Antibody Fv against a Ferroplasma nucleotide-binding domain protein: mutation notes

The target is a nucleotide-binding domain containing protein from Ferroplasma sp.; the sequence used may be one domain of it. Every structure and binding effect described here was computed, and none was measured in a laboratory.

Target sequence: MISIVVGSMTEITEKQIMYVQKSIANNRKSSKNTVVLYYLRDMHFNRIKNKNFLREISISDTLIMSGGETAYSLLDASGFDYLISGEQIMPLISTGIISGGLFNGLHYIIKGGSIGEIDIYEKMIEYAAENFGTG

Starting design, an antibody Fv with heavy chain (H:) and light chain (L:): VH: EVHLVESGGGLVQPGRSLRLSCAASGFTIDDYEMHWVRQAPGKGLEWVSDISAGGDETGYADSVKGRFTVSRDNAKNSLYLQMNSLRGEDTAIYYCAKNIGSGWGVIPSGMDVWGQGTTVTVSS VL: DIQMTQSPILLSASVGDRVTITCRASQSVIGALNWYQQRTNGSPRLLIYAIIFRQSGVPSRFSGSGSGTDFTLTINSLQPDDEADYYCQQSNIDFGWTFGAGTRLEIK

The predicted pose of the binder on its target:
Amino acid sequence: MISIVVGSMTEITEKQIMYVQKSIANNRKSSKNTVVLYYLRDMHFNRIKNKNFLREISISDTLIMSGGETAYSLLDASGFDYLISGEQIMPLISTGIISGGLFNGLHYIIKGGSIGEIDIYEKMIEYAAENFGTG
Amino acid sequence: EVHLVESGGGLVQPGRSLRLSCAASGFTIDDYEMHWVRQAPGKGLEWVSDISAGGDETGYADSVKGRFTVSRDNAKNSLYLQMNSLRGEDTAIYYCAKNIGSGWGVIPSGMDVWGQGTTVTVSS
Amino acid sequence: DIQMTQSPILLSASVGDRVTITCRASQSVIGALNWYQQRTNGSPRLLIYAIIFRQSGVPSRFSGSGSGTDFTLTINSLQPDDEADYYCQQSNIDFGWTFGAGTRLEIK
């Protein structure tokens, strides 16, 4: 299971969402990884303090987090100790394994920097599916 | 085989209360957002309420806010709708439905399993 | 609140025809538009999710398209079992869940 967490609806474009939807449909058809997109905040809620939200994220195999502030806010809420660094697969996109807390043992991909290209989430999903395996 | 079965419909007078149940079989509702959708006689579908997989986020259509309460009991694999202060315009077939996901996720979403419905008639 | 306008309200067509049902949202709907079929005396059935993707078991003659505010369900090579009511539905996180008023498809 691949979980994508973005800070809010304003931090991902409609075109990027369309590419994520294509990846979701392809993975459902091929019986590969389940892919789910989450917002950390909506207009009415900040979900980072909700234990049920964090528990749902914790059942993932790979956690893709967009934005450094979003990533560290989510990791802090999970009670993590440190990240075990893997490779950097593109500029400002780092990978590794989460150590400690609720997300212990999850693979991570952290996208830093700006909004990025329209297919950036599709590329991260493909990398995770090819390199981190599925449950 | 996955199934949703609604029950608890009937004839009630305006201002009274009714409680609907929806029992799931062939899957557990634990991981899924659940919905109530209604259809008045000869009319289209109207979303009524949803509840997240954990039961801690709920939503209501404006037409039922303050009168209806959705709940779930995951141990009994069941969804409920408490309907208070019923009005004539609440007369409908009430369906329960399962979302593809938990309700926490934005994508994918959609009601992929539906029950056969239970009829509520609110009449003097 | 978001409003979903379907057209036509009633559509009559013959087996083998290609038909198109449209759905217009009062505001932009990003990624969360679904289509449902409801046969007479039946429960609703999910056909299309996320604008373009067929649900498992839905024949390939059903397709979805559109973006922003304008969406289309297309049925190619109409079959007798396609006689039903069709509903679009948005599930955008900011707008809640809203169905269109429906389109009745009659087969002659």
């Amino acid at each position: 299971m691949i979980s994508i967490v973005v800070g809010s609806m304003t931090e991902i474009t409609e075109k990027q969402i369309m590419y994520v939807q294509k990846s979701i449909a392809n993975n459902r058809k091929s019986s590969k990884n389940t892919v789910v997109l989450y917002y950390l905040r909506d207009m009415h809620f900040n979900r980072i303090k909700n234990k049920n939200f964090l528990r749902e994220i914790s059942i993932s195999d790979t956690l893709i987090m967009s934005g450094g502030e979003t990533a560290y806010s989510l990791l802090d809420a999970s009670g993590f100790d440190y990240l075990i660094s893997g490779e950097q697969i593109m500029p400002l996109i780092s990978t590794g394994i989460i150590s400690g807390g609720l997300f212990n043992g999850l693979h991570y991909i952290i996208k830093g920097g700006s909004i990025g290209e329209i297919d950036i989430y599709e590329k991260m999903i493909e990398y995770a599916a090819e390199n981190f395996g599925t449950g | 085989e996955v199934h949703l079965v609604e029950s608890g419909g009937g004839l009630v007078q305006p201002g009274r209360s009714l409680r609907l149940s929806c029992a799931a079989s062939g899957f557990t509702i634990d991981d899924y957002e659940m919905h109530w959708v209604r259809q008045a006689p000869g009319k289209g579908l109207e979303w009524v309420s949803d509840i997240s997989a954990g039961g801690d986020e709920t939503g209501y259509a404006d037409s039922v806010k303050g009168r209806f309460t959705v709940s779930r009991d995951n141990a009994k694999n069941s969804l409920y709708l408490q309907m208070n202060s019923l009005r004539g315009e609440d007369t409908a077939i009430y369906y329960c439905a399962k979302n593809i996901g938990s309700g926490w996720g934005v994508i994918p979403s959609g009601m992929d399993v539906w029950g056969q419905g239970t009829t509520v008639t609110v009449s003097s | 609140d978001i409003q979903m306008t379907q057209s036509p309200i009633l559509l009559s067509a013959s087996v083998g025809d290609r038909v198109t049902i449209t759905c217009r949202a009062s505001q932009s709907v990003i990624g969360a538009l679904n289509w449902y079929q409801q046969r007479t005396n039946g429960s609703p059935r999910l056909l299309i999710y996320a604008i373009i993707f067929r649900q498992s078991g839905v024949p390939s003659r059903f397709s979805g398209s559109g973006s922003g505010t304008d969406f289309t369900l297309t049925i190619n090579s109409l079959q007798p079992d396609d006689e039903a009511d069709y509903y679009c539905q948005q599930s955008n996180i900011d707008f809640g869940w809203t169905f269109g008023a429906g389109t009745r498809l009659e087969i002659k």

Residues are numbered sequentially along each chain, not by an antibody scheme. Unprefixed residues belong to the target.

In the starting model, the heavy chain's CDR-H3 lay along the strand residues Val36 to Tyr39. H:Val106 and H:Ile107 both shared backbone hydrogen bonds with Leu37, and H:Ile107 also filled a greasy patch beside Gln21 and Ile24. H:Trp104 covered Tyr38, Arg47, Asn50, Phe53 and Glu56. At the rim, H:Asp56 hydrogen-bonded to Asn50 and Asn52, and H:Ser102 to Glu56. The light chain sat over the helix around Gln21, with L:Ile30 against Glu14, L:Phe53 against Gln21, Lys22 and Ala25, and L:Tyr49 hydrogen-bonded to Arg28.

Round 1 combined H:Gly105 to Pro with L:Gly31 to Phe. H:Gly105, in CDR-H3, only brushed Val36, Leu37 and Tyr38; L:Gly31, in CDR-L1, gave a backbone hydrogen bond to Gln21. The pair was expected to be a weaker binder, and the current lead stayed. The model settled on no reliable placement, so no new contacts can be read. Bulk at L:31 may have crowded the helix.

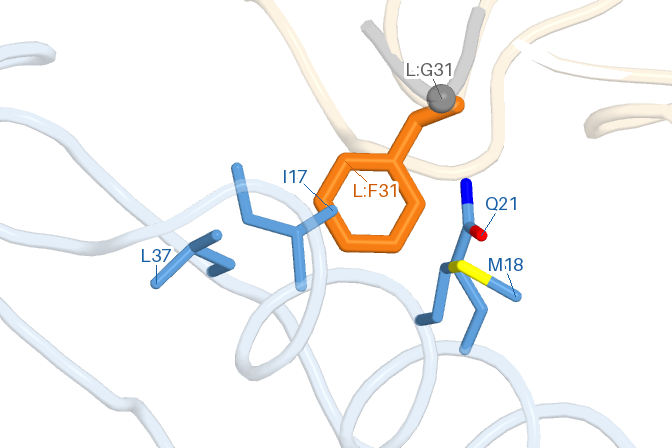
L:Gly31 to Phe laid onto the earlier design's pose, with the old side chain in gray, the new one in orange and target residues Ile17, Met18, Gln21 and Leu37 in blue. Throughout, dashed lines are the polar contacts of just the one model drawn; the text goes by what most predictions agree on, which may be fewer bonds.

Round 2 brought three mutations: H:Gly54 to Ala, H:Ser102 to Leu and L:Gly31 to Lys. H:Gly54, in CDR-H2, grazed Asn52, H:Ser102 hydrogen-bonded to Glu56, and L:Gly31 held Gln21 through its backbone. The triple was predicted to bind more weakly and was dropped, again without a dependable pose. Leucine cannot form the side-chain hydrogen bond that serine offered Glu56, which is one possible cost.

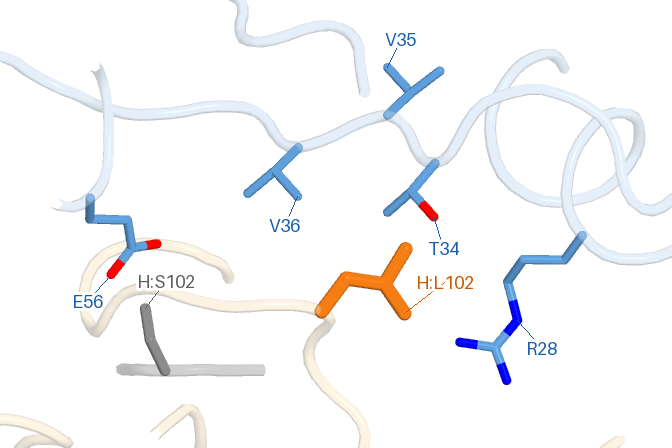
H:Ser102 to Leu laid onto the earlier design's pose, near target residues Arg28, Val36 and Glu56.

Round 3 stayed in CDR-L1, with L:Ser28 to Asp and L:Gly31 to Asp. The serine lay at the edge of Glu14, and the glycine made its usual backbone bond to Gln21. The result was a predicted loss, so the lead was unchanged. No trustworthy pose emerged, but an aspartate at L:28 would probably be repelled by the like charge of Glu14.

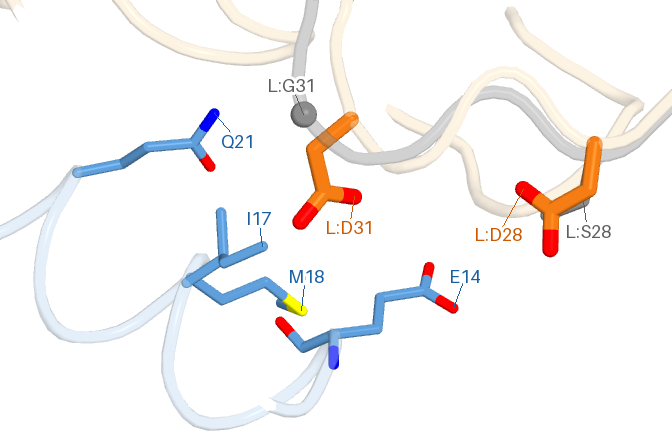
L:Ser28 to Asp and L:Gly31 to Asp laid onto the earlier design's pose, with target residues Glu14, Ile17, Met18 and Gln21.

Round 4 paired H:Asp56 to Ser with H:Trp104 to Asn. The aspartate hydrogen-bonded to Asn50 and Asn52, while the tryptophan spread over Tyr38, Arg47, Asn50, Phe53 and Glu56. Predicted binding weakened, and neither mutation was kept. The modelled complex was too uncertain to show what replaced those contacts; asparagine's lack of an aromatic ring is a likely part of the problem.

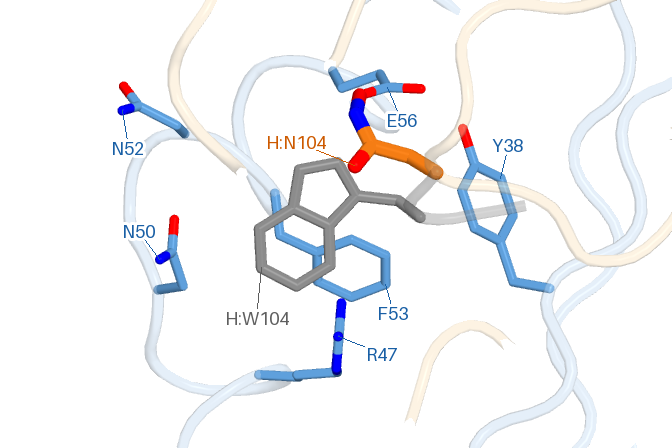
H:Trp104 to Asn, with target residues Tyr38, Arg47, Asn50, Asn52, Phe53 and Glu56.

Round 5 joined H:Ile107 to Phe with L:Gly31 to Arg. H:Ile107 packed against Gln21, Ile24 and Leu37 and paired with Leu37 through the backbone; L:Gly31 bonded to Gln21 through its own. This version was also expected to be a weaker binder, and the lead held. With no clear pose, the inference is only that both new side chains were larger than the spaces they entered.

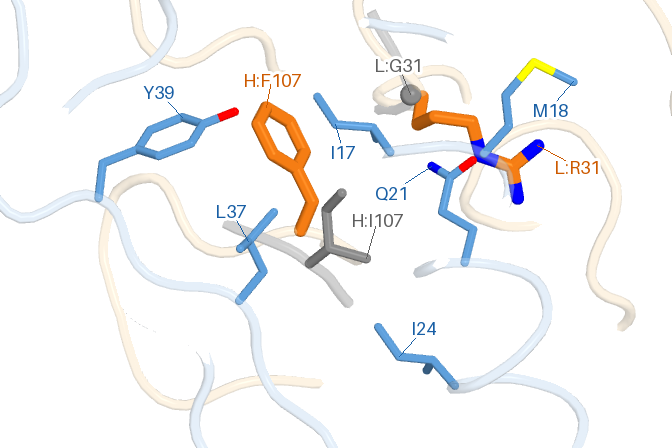
H:Ile107 to Phe and L:Gly31 to Arg laid onto the earlier design's pose, near target residues Ile17, Gln21, Ile24 and Leu37.

Round 6 tested H:Gly54 to Asn alongside H:Ile107 to Val. The glycine just reached Asn52, and the isoleucine filled the patch formed by Gln21, Ile24 and Leu37. The pair was predicted to bind more weakly and was set aside. Its placement could not be resolved, though valine, being smaller, may have left that patch less well filled.

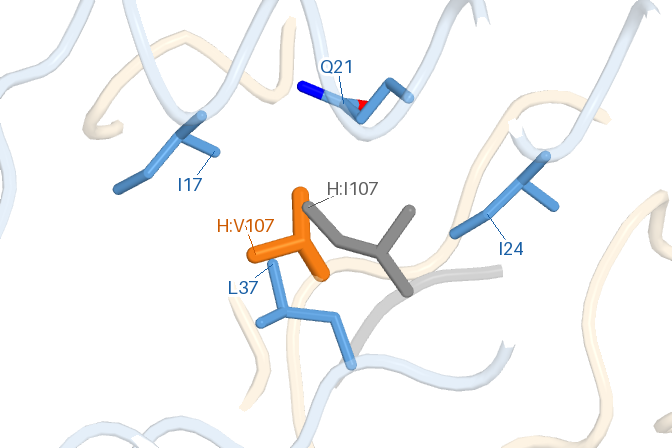
H:Ile107 to Val, with target residues Ile17, Gln21, Ile24 and Leu37.

Round 7 changed neighbors in CDR-H3: H:Trp104 to Phe and H:Gly105 to Ser. The tryptophan covered Tyr38, Arg47, Asn50, Phe53 and Glu56, and the glycine skimmed Val36, Leu37 and Tyr38. A large predicted gain followed, and the double mutant became the current lead. H:Phe104 kept most of the old surface, reached Asn52 and gave a backbone hydrogen bond to Arg47, while H:Ser105 rested on Tyr38. L:Ser28 now hydrogen-bonded to Glu14, although L:Ala50 lost its contact with Gln21. A smaller aromatic ring may suit this site better, but the two mutations were not separated.

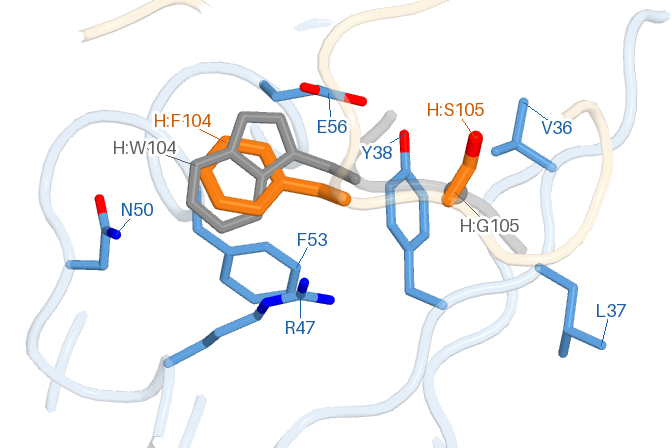
H:Trp104 to Phe and H:Gly105 to Ser, with target residues Tyr38, Arg47, Asn50, Phe53 and Glu56.

Round 8 put H:Ser105 to Asp together with L:Ser28 to Val. The first serine lay against Tyr38; the second hydrogen-bonded to Glu14. Predicted binding fell sharply, and the lead stayed put. The pose was no longer dependable. Valine cannot make the hydrogen bond to Glu14, a probable contribution to the loss, but the share due to H:Asp105 is unknown.

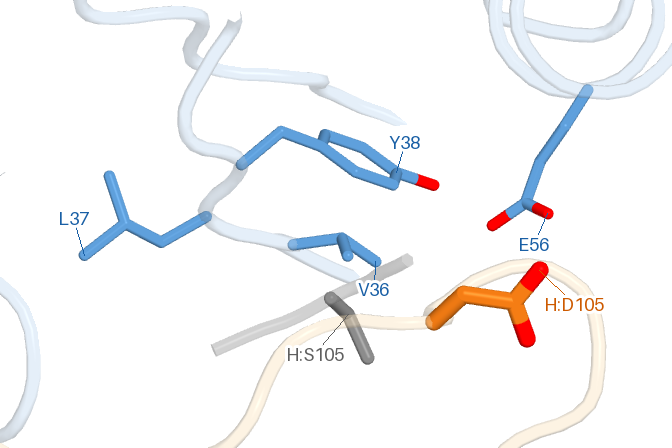
H:Ser105 to Asp laid onto the earlier design's pose, with target residues Val36, Leu37, Tyr38 and Glu56.

Round 9 made three conservative or peripheral mutations: H:Glu33 to Gly, H:Val106 to Ile and L:Ile51 to Val. H:Glu33 had no lasting contact, H:Val106 paired with Leu37 and lay against Tyr39, and L:Ile51 grazed Gln21. The trio was predicted to bind more tightly, and it was carried forward. All three positions kept the same target partners, or lack of them. Elsewhere, L:Ser67 gained contact with Met18 and H:Glu57 lost a hydrogen bond to Asn50. These contacts do not explain the improvement or say which mutation mattered.

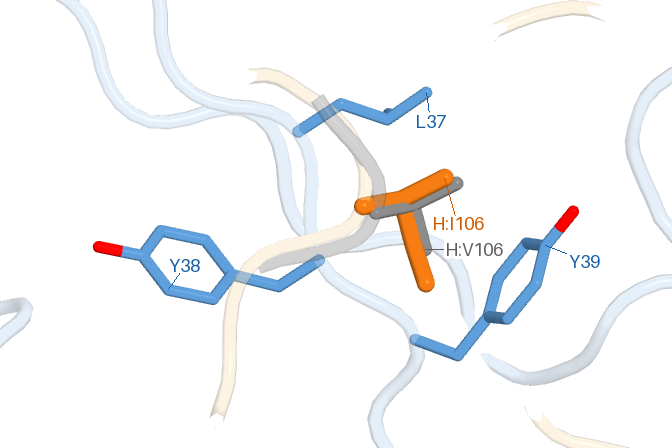
H:Val106 to Ile, with target residues Leu37, Tyr38 and Tyr39.

Round 10 took H:Ser105 to Thr, L:Gly31 to Asp and L:Asp94 to Phe. H:Ser105 sat on Tyr38, L:Gly31 skirted Ile17 and Gln21, and L:Asp94, in CDR-L3, lay near the like-charged Asp42. The trio was expected to be a much weaker binder, so nothing was kept. H:Thr105 still met Tyr38, L:Asp31 pressed on Ile17 and Gln21, and L:Phe94 covered Tyr39 and Arg41; L:Ser67 lost Met18. Placing a charged aspartate against greasy Ile17 may have been costly, but the contacts leave the size of the drop unexplained.

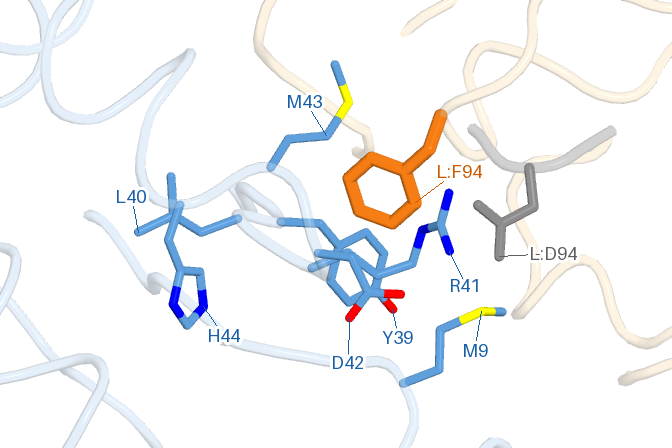
L:Asp94 to Phe, with target residues Tyr39, Arg41, Asp42 and Met43.

Round 11 combined L:Ile30 to Arg with L:Phe53 to Gly. L:Ile30 packed on Glu14 and Ile17, and L:Phe53, in CDR-L2, on Ile24, Ala25 and Arg28. The computed outcome was weaker binding, and the lead remained. L:Arg30 reached Met9, Glu14 and Ile17, and its side chain hydrogen-bonded to the backbone of Ile12, but L:Gly53 merely skimmed Ala25. Losing the aromatic side chain at L:53 probably outweighed the new contacts.

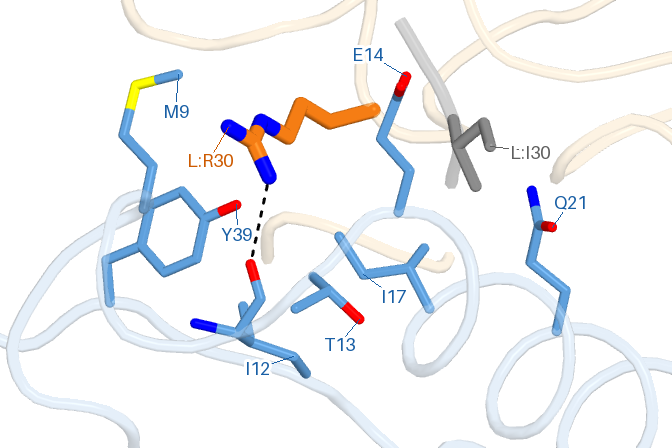
L:Ile30 to Arg in the pair with L:Phe53 to Gly, with target residues Met9, Ile12, Glu14 and Ile17.

Round 12 tried H:Pro108 to Leu with L:Ile30 to Arg. The proline sat on Val36, and the isoleucine on Glu14 and Ile17. A large predicted loss resulted, and both were discarded. H:Leu108 still covered Val36, and L:Arg30 met Met9, Ile17 and the backbone of Ile12. What disappeared was the backbone pairing between neighboring H:Ile107 and Leu37, a plausible cause of the fall.

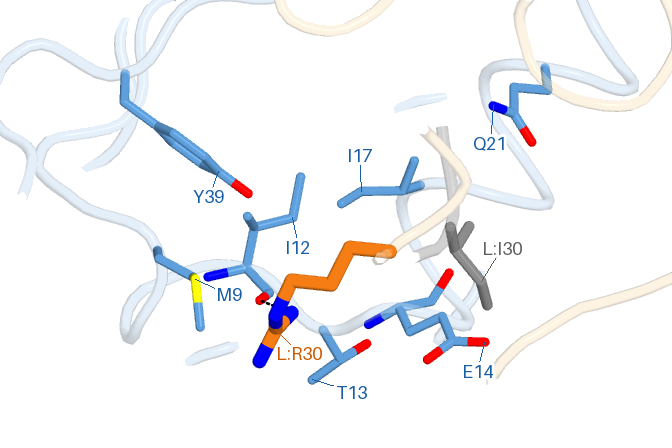
L:Ile30 to Arg in the pair with H:Pro108 to Leu, with target residues Met9, Ile12, Glu14 and Ile17.

Round 13 set L:Ile30 to Arg beside L:Ile93 to Val. L:Ile30 contacted Glu14 and Ile17; L:Ile93, in CDR-L3, contacted Tyr39 and Phe45. This pair was predicted to bind more tightly and became the current lead. L:Arg30 again touched Met9 and Ile17 and hydrogen-bonded to the backbone of Ile12, whereas L:Val93 kept no lasting contact. H:Glu57 regained its hydrogen bond to Asn50, and L:Ile52 met Gln21. The arginine's added polar contact is a reasonable explanation, though the pair was not split.

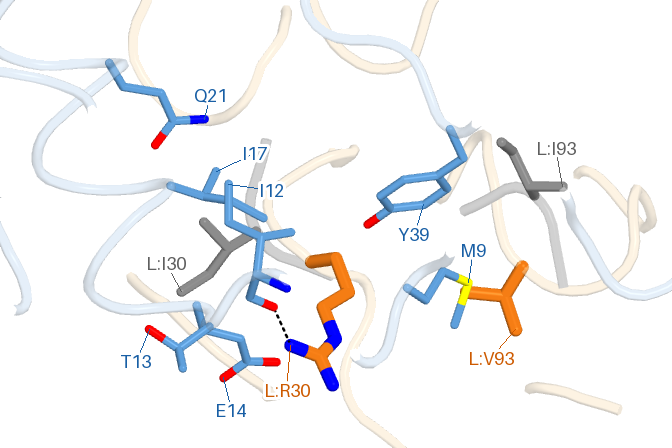
L:Ile30 to Arg and L:Ile93 to Val, with target residues Met9, Ile12, Glu14, Ile17 and Tyr39.

Round 14 swapped isoleucine for leucine twice, H:Ile100 to Leu and H:Ile107 to Leu. H:Ile100 had no steady target partner; H:Ile107 packed on Gln21 and Leu37 and paired with the latter's backbone. The double mutant was expected to be a weaker binder and went no further. H:Leu107 kept the pairing and touched Ile24, but gave up Gln21. Leucine is the same size but differently shaped, which may have made the fit poorer.

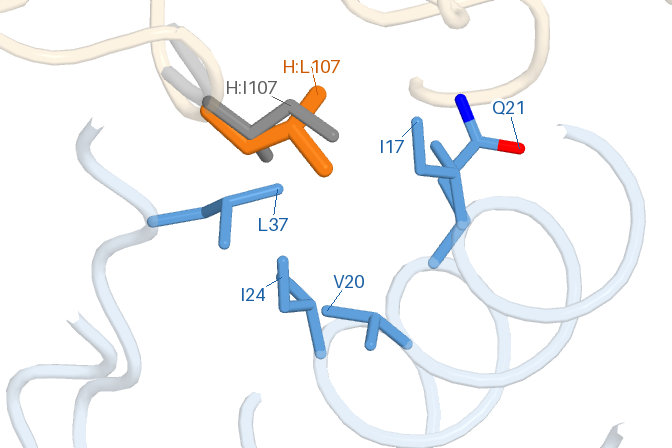
H:Ile107 to Leu, with target residues Ile17, Gln21, Ile24 and Leu37.

Round 15 replaced two glycines: H:Gly54 to Gln and H:Gly103 to Tyr. The first brushed Asn52 and the second Arg47. Predicted binding declined, leaving the lead in place. H:Gln54 did pack on Asn52, but H:Tyr103 did little more than the glycine had. Contacts were lost between H:Glu57 and Phe45, H:Ser105 and Tyr38, and L:Phe53 and Arg28. The added bulk may have disturbed better-placed neighbors.

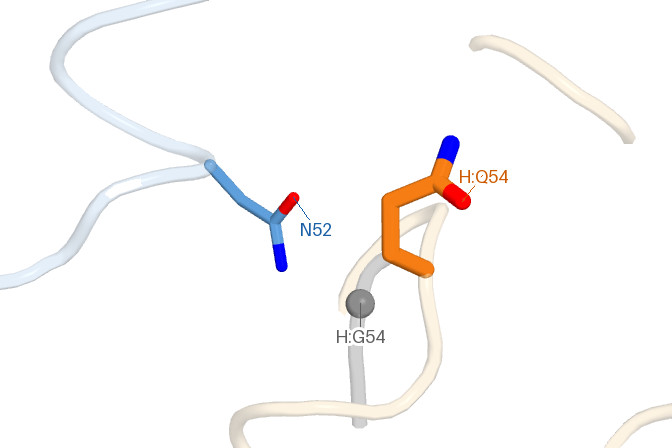
H:Gly54 to Gln, with target residue Asn52.

Round 16 paired H:Pro108 to Leu with L:Ile52 to Leu. H:Pro108 covered Val36, and L:Ile52 lay on Gln21. The prediction was for much weaker binding, and the lead survived. H:Leu108 still touched Val36 and L:Leu52 added Lys22, yet H:Ile107 lost its backbone pairing with Leu37 and H:Glu57 lost Phe45 and its hydrogen bond to Asn50. Those losses plausibly outweighed the gain.

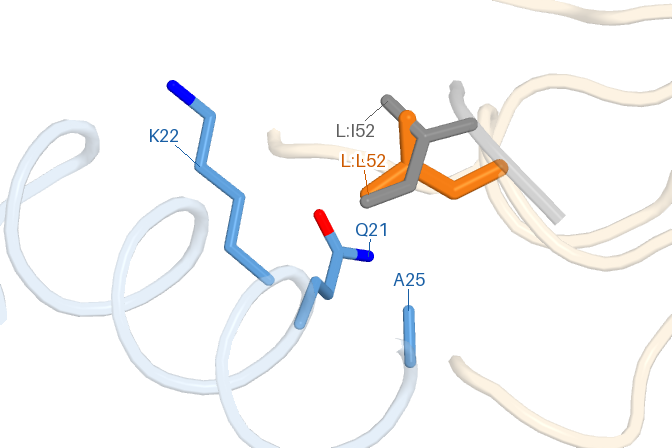
L:Ile52 to Leu, with target residues Gln21, Lys22 and Ala25.

Round 17 changed H:Ile107 to Leu, H:Pro108 to Leu and L:Phe95 to Tyr. H:Ile107 held Gln21 and Leu37, H:Pro108 held Val36, and L:Phe95 had no steady contact. The outcome was a predicted loss, and the mutations were rejected. H:Leu107 shifted to Ile17 and Gln21, losing both its packing on Leu37 and the backbone pairing; H:Leu108 stayed on Val36. The missing strand contact is the likeliest reason.

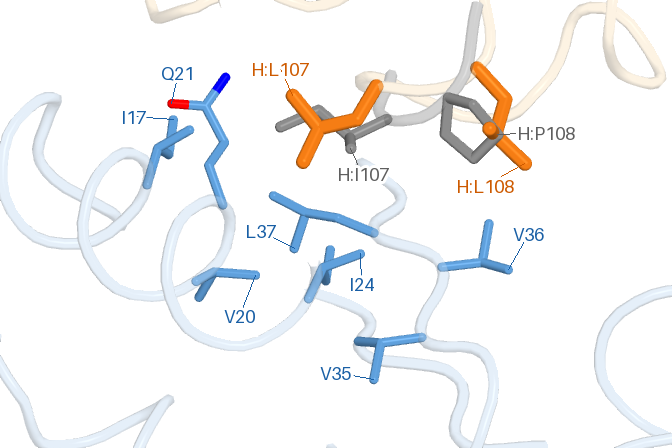
H:Ile107 to Leu and H:Pro108 to Leu, with target residues Ile17, Gln21, Val36 and Leu37.

The overall best was therefore the round 13 design, predicted to bind far more tightly than the starting one. It carries the mutations from rounds 7, 9 and 13.

Final design: VH: EVHLVESGGGLVQPGRSLRLSCAASGFTIDDYGMHWVRQAPGKGLEWVSDISAGGDETGYADSVKGRFTVSRDNAKNSLYLQMNSLRGEDTAIYYCAKNIGSGFSIIPSGMDVWGQGTTVTVSS VL: DIQMTQSPILLSASVGDRVTITCRASQSVRGALNWYQQRTNGSPRLLIYAVIFRQSGVPSRFSGSGSGTDFTLTINSLQPDDEADYYCQQSNVDFGWTFGAGTRLEIK

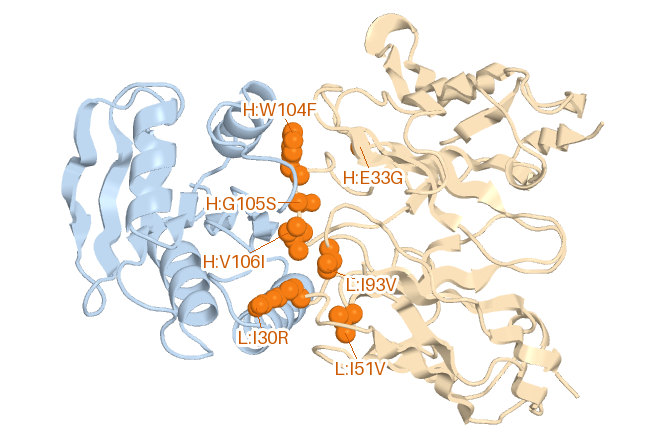
The whole final complex, with the target in pale blue, the binder in pale orange and the side chains that differ from the start as orange spheres.

The predictions favor a binder that lines CDR-H3 along the target's strand. H:Ile106 and H:Ile107 do this through backbone pairing with Leu37 and greasy side chains. At H:107, phenylalanine, valine and leucine all appeared in weaker combinations, so isoleucine is the safest choice. H:Pro108 is also worth keeping, since leucine there lost every time, always with other mutations and always with the H:107 pairing gone. H:104 wants an aromatic residue over Tyr38, Arg47, Asn50 and Phe53: phenylalanine came with the large gain, asparagine with a loss. Beside it, small H:Ser105 is favored, while proline, aspartate and threonine all came in losing combinations.

Around the rim, polar groups should match polar partners: H:Asp56 with Asn50 and Asn52, H:Glu57 with Arg47 and Asn50, H:Ser102 with Glu56, and L:Ser28 with Glu14. On the light chain, L:Phe53 offers a broad greasy surface to the helix, and L:Arg30 can reach the backbone of Ile12, though it helped only in one of three pairings. L:Gly31 is best left alone, as every larger replacement came in a weaker combination. The same caution applies to H:Gly54. Above all, avoid bulk at the close-fitting glycines, negative charge near Glu14, and any change that costs the pairing with Leu37.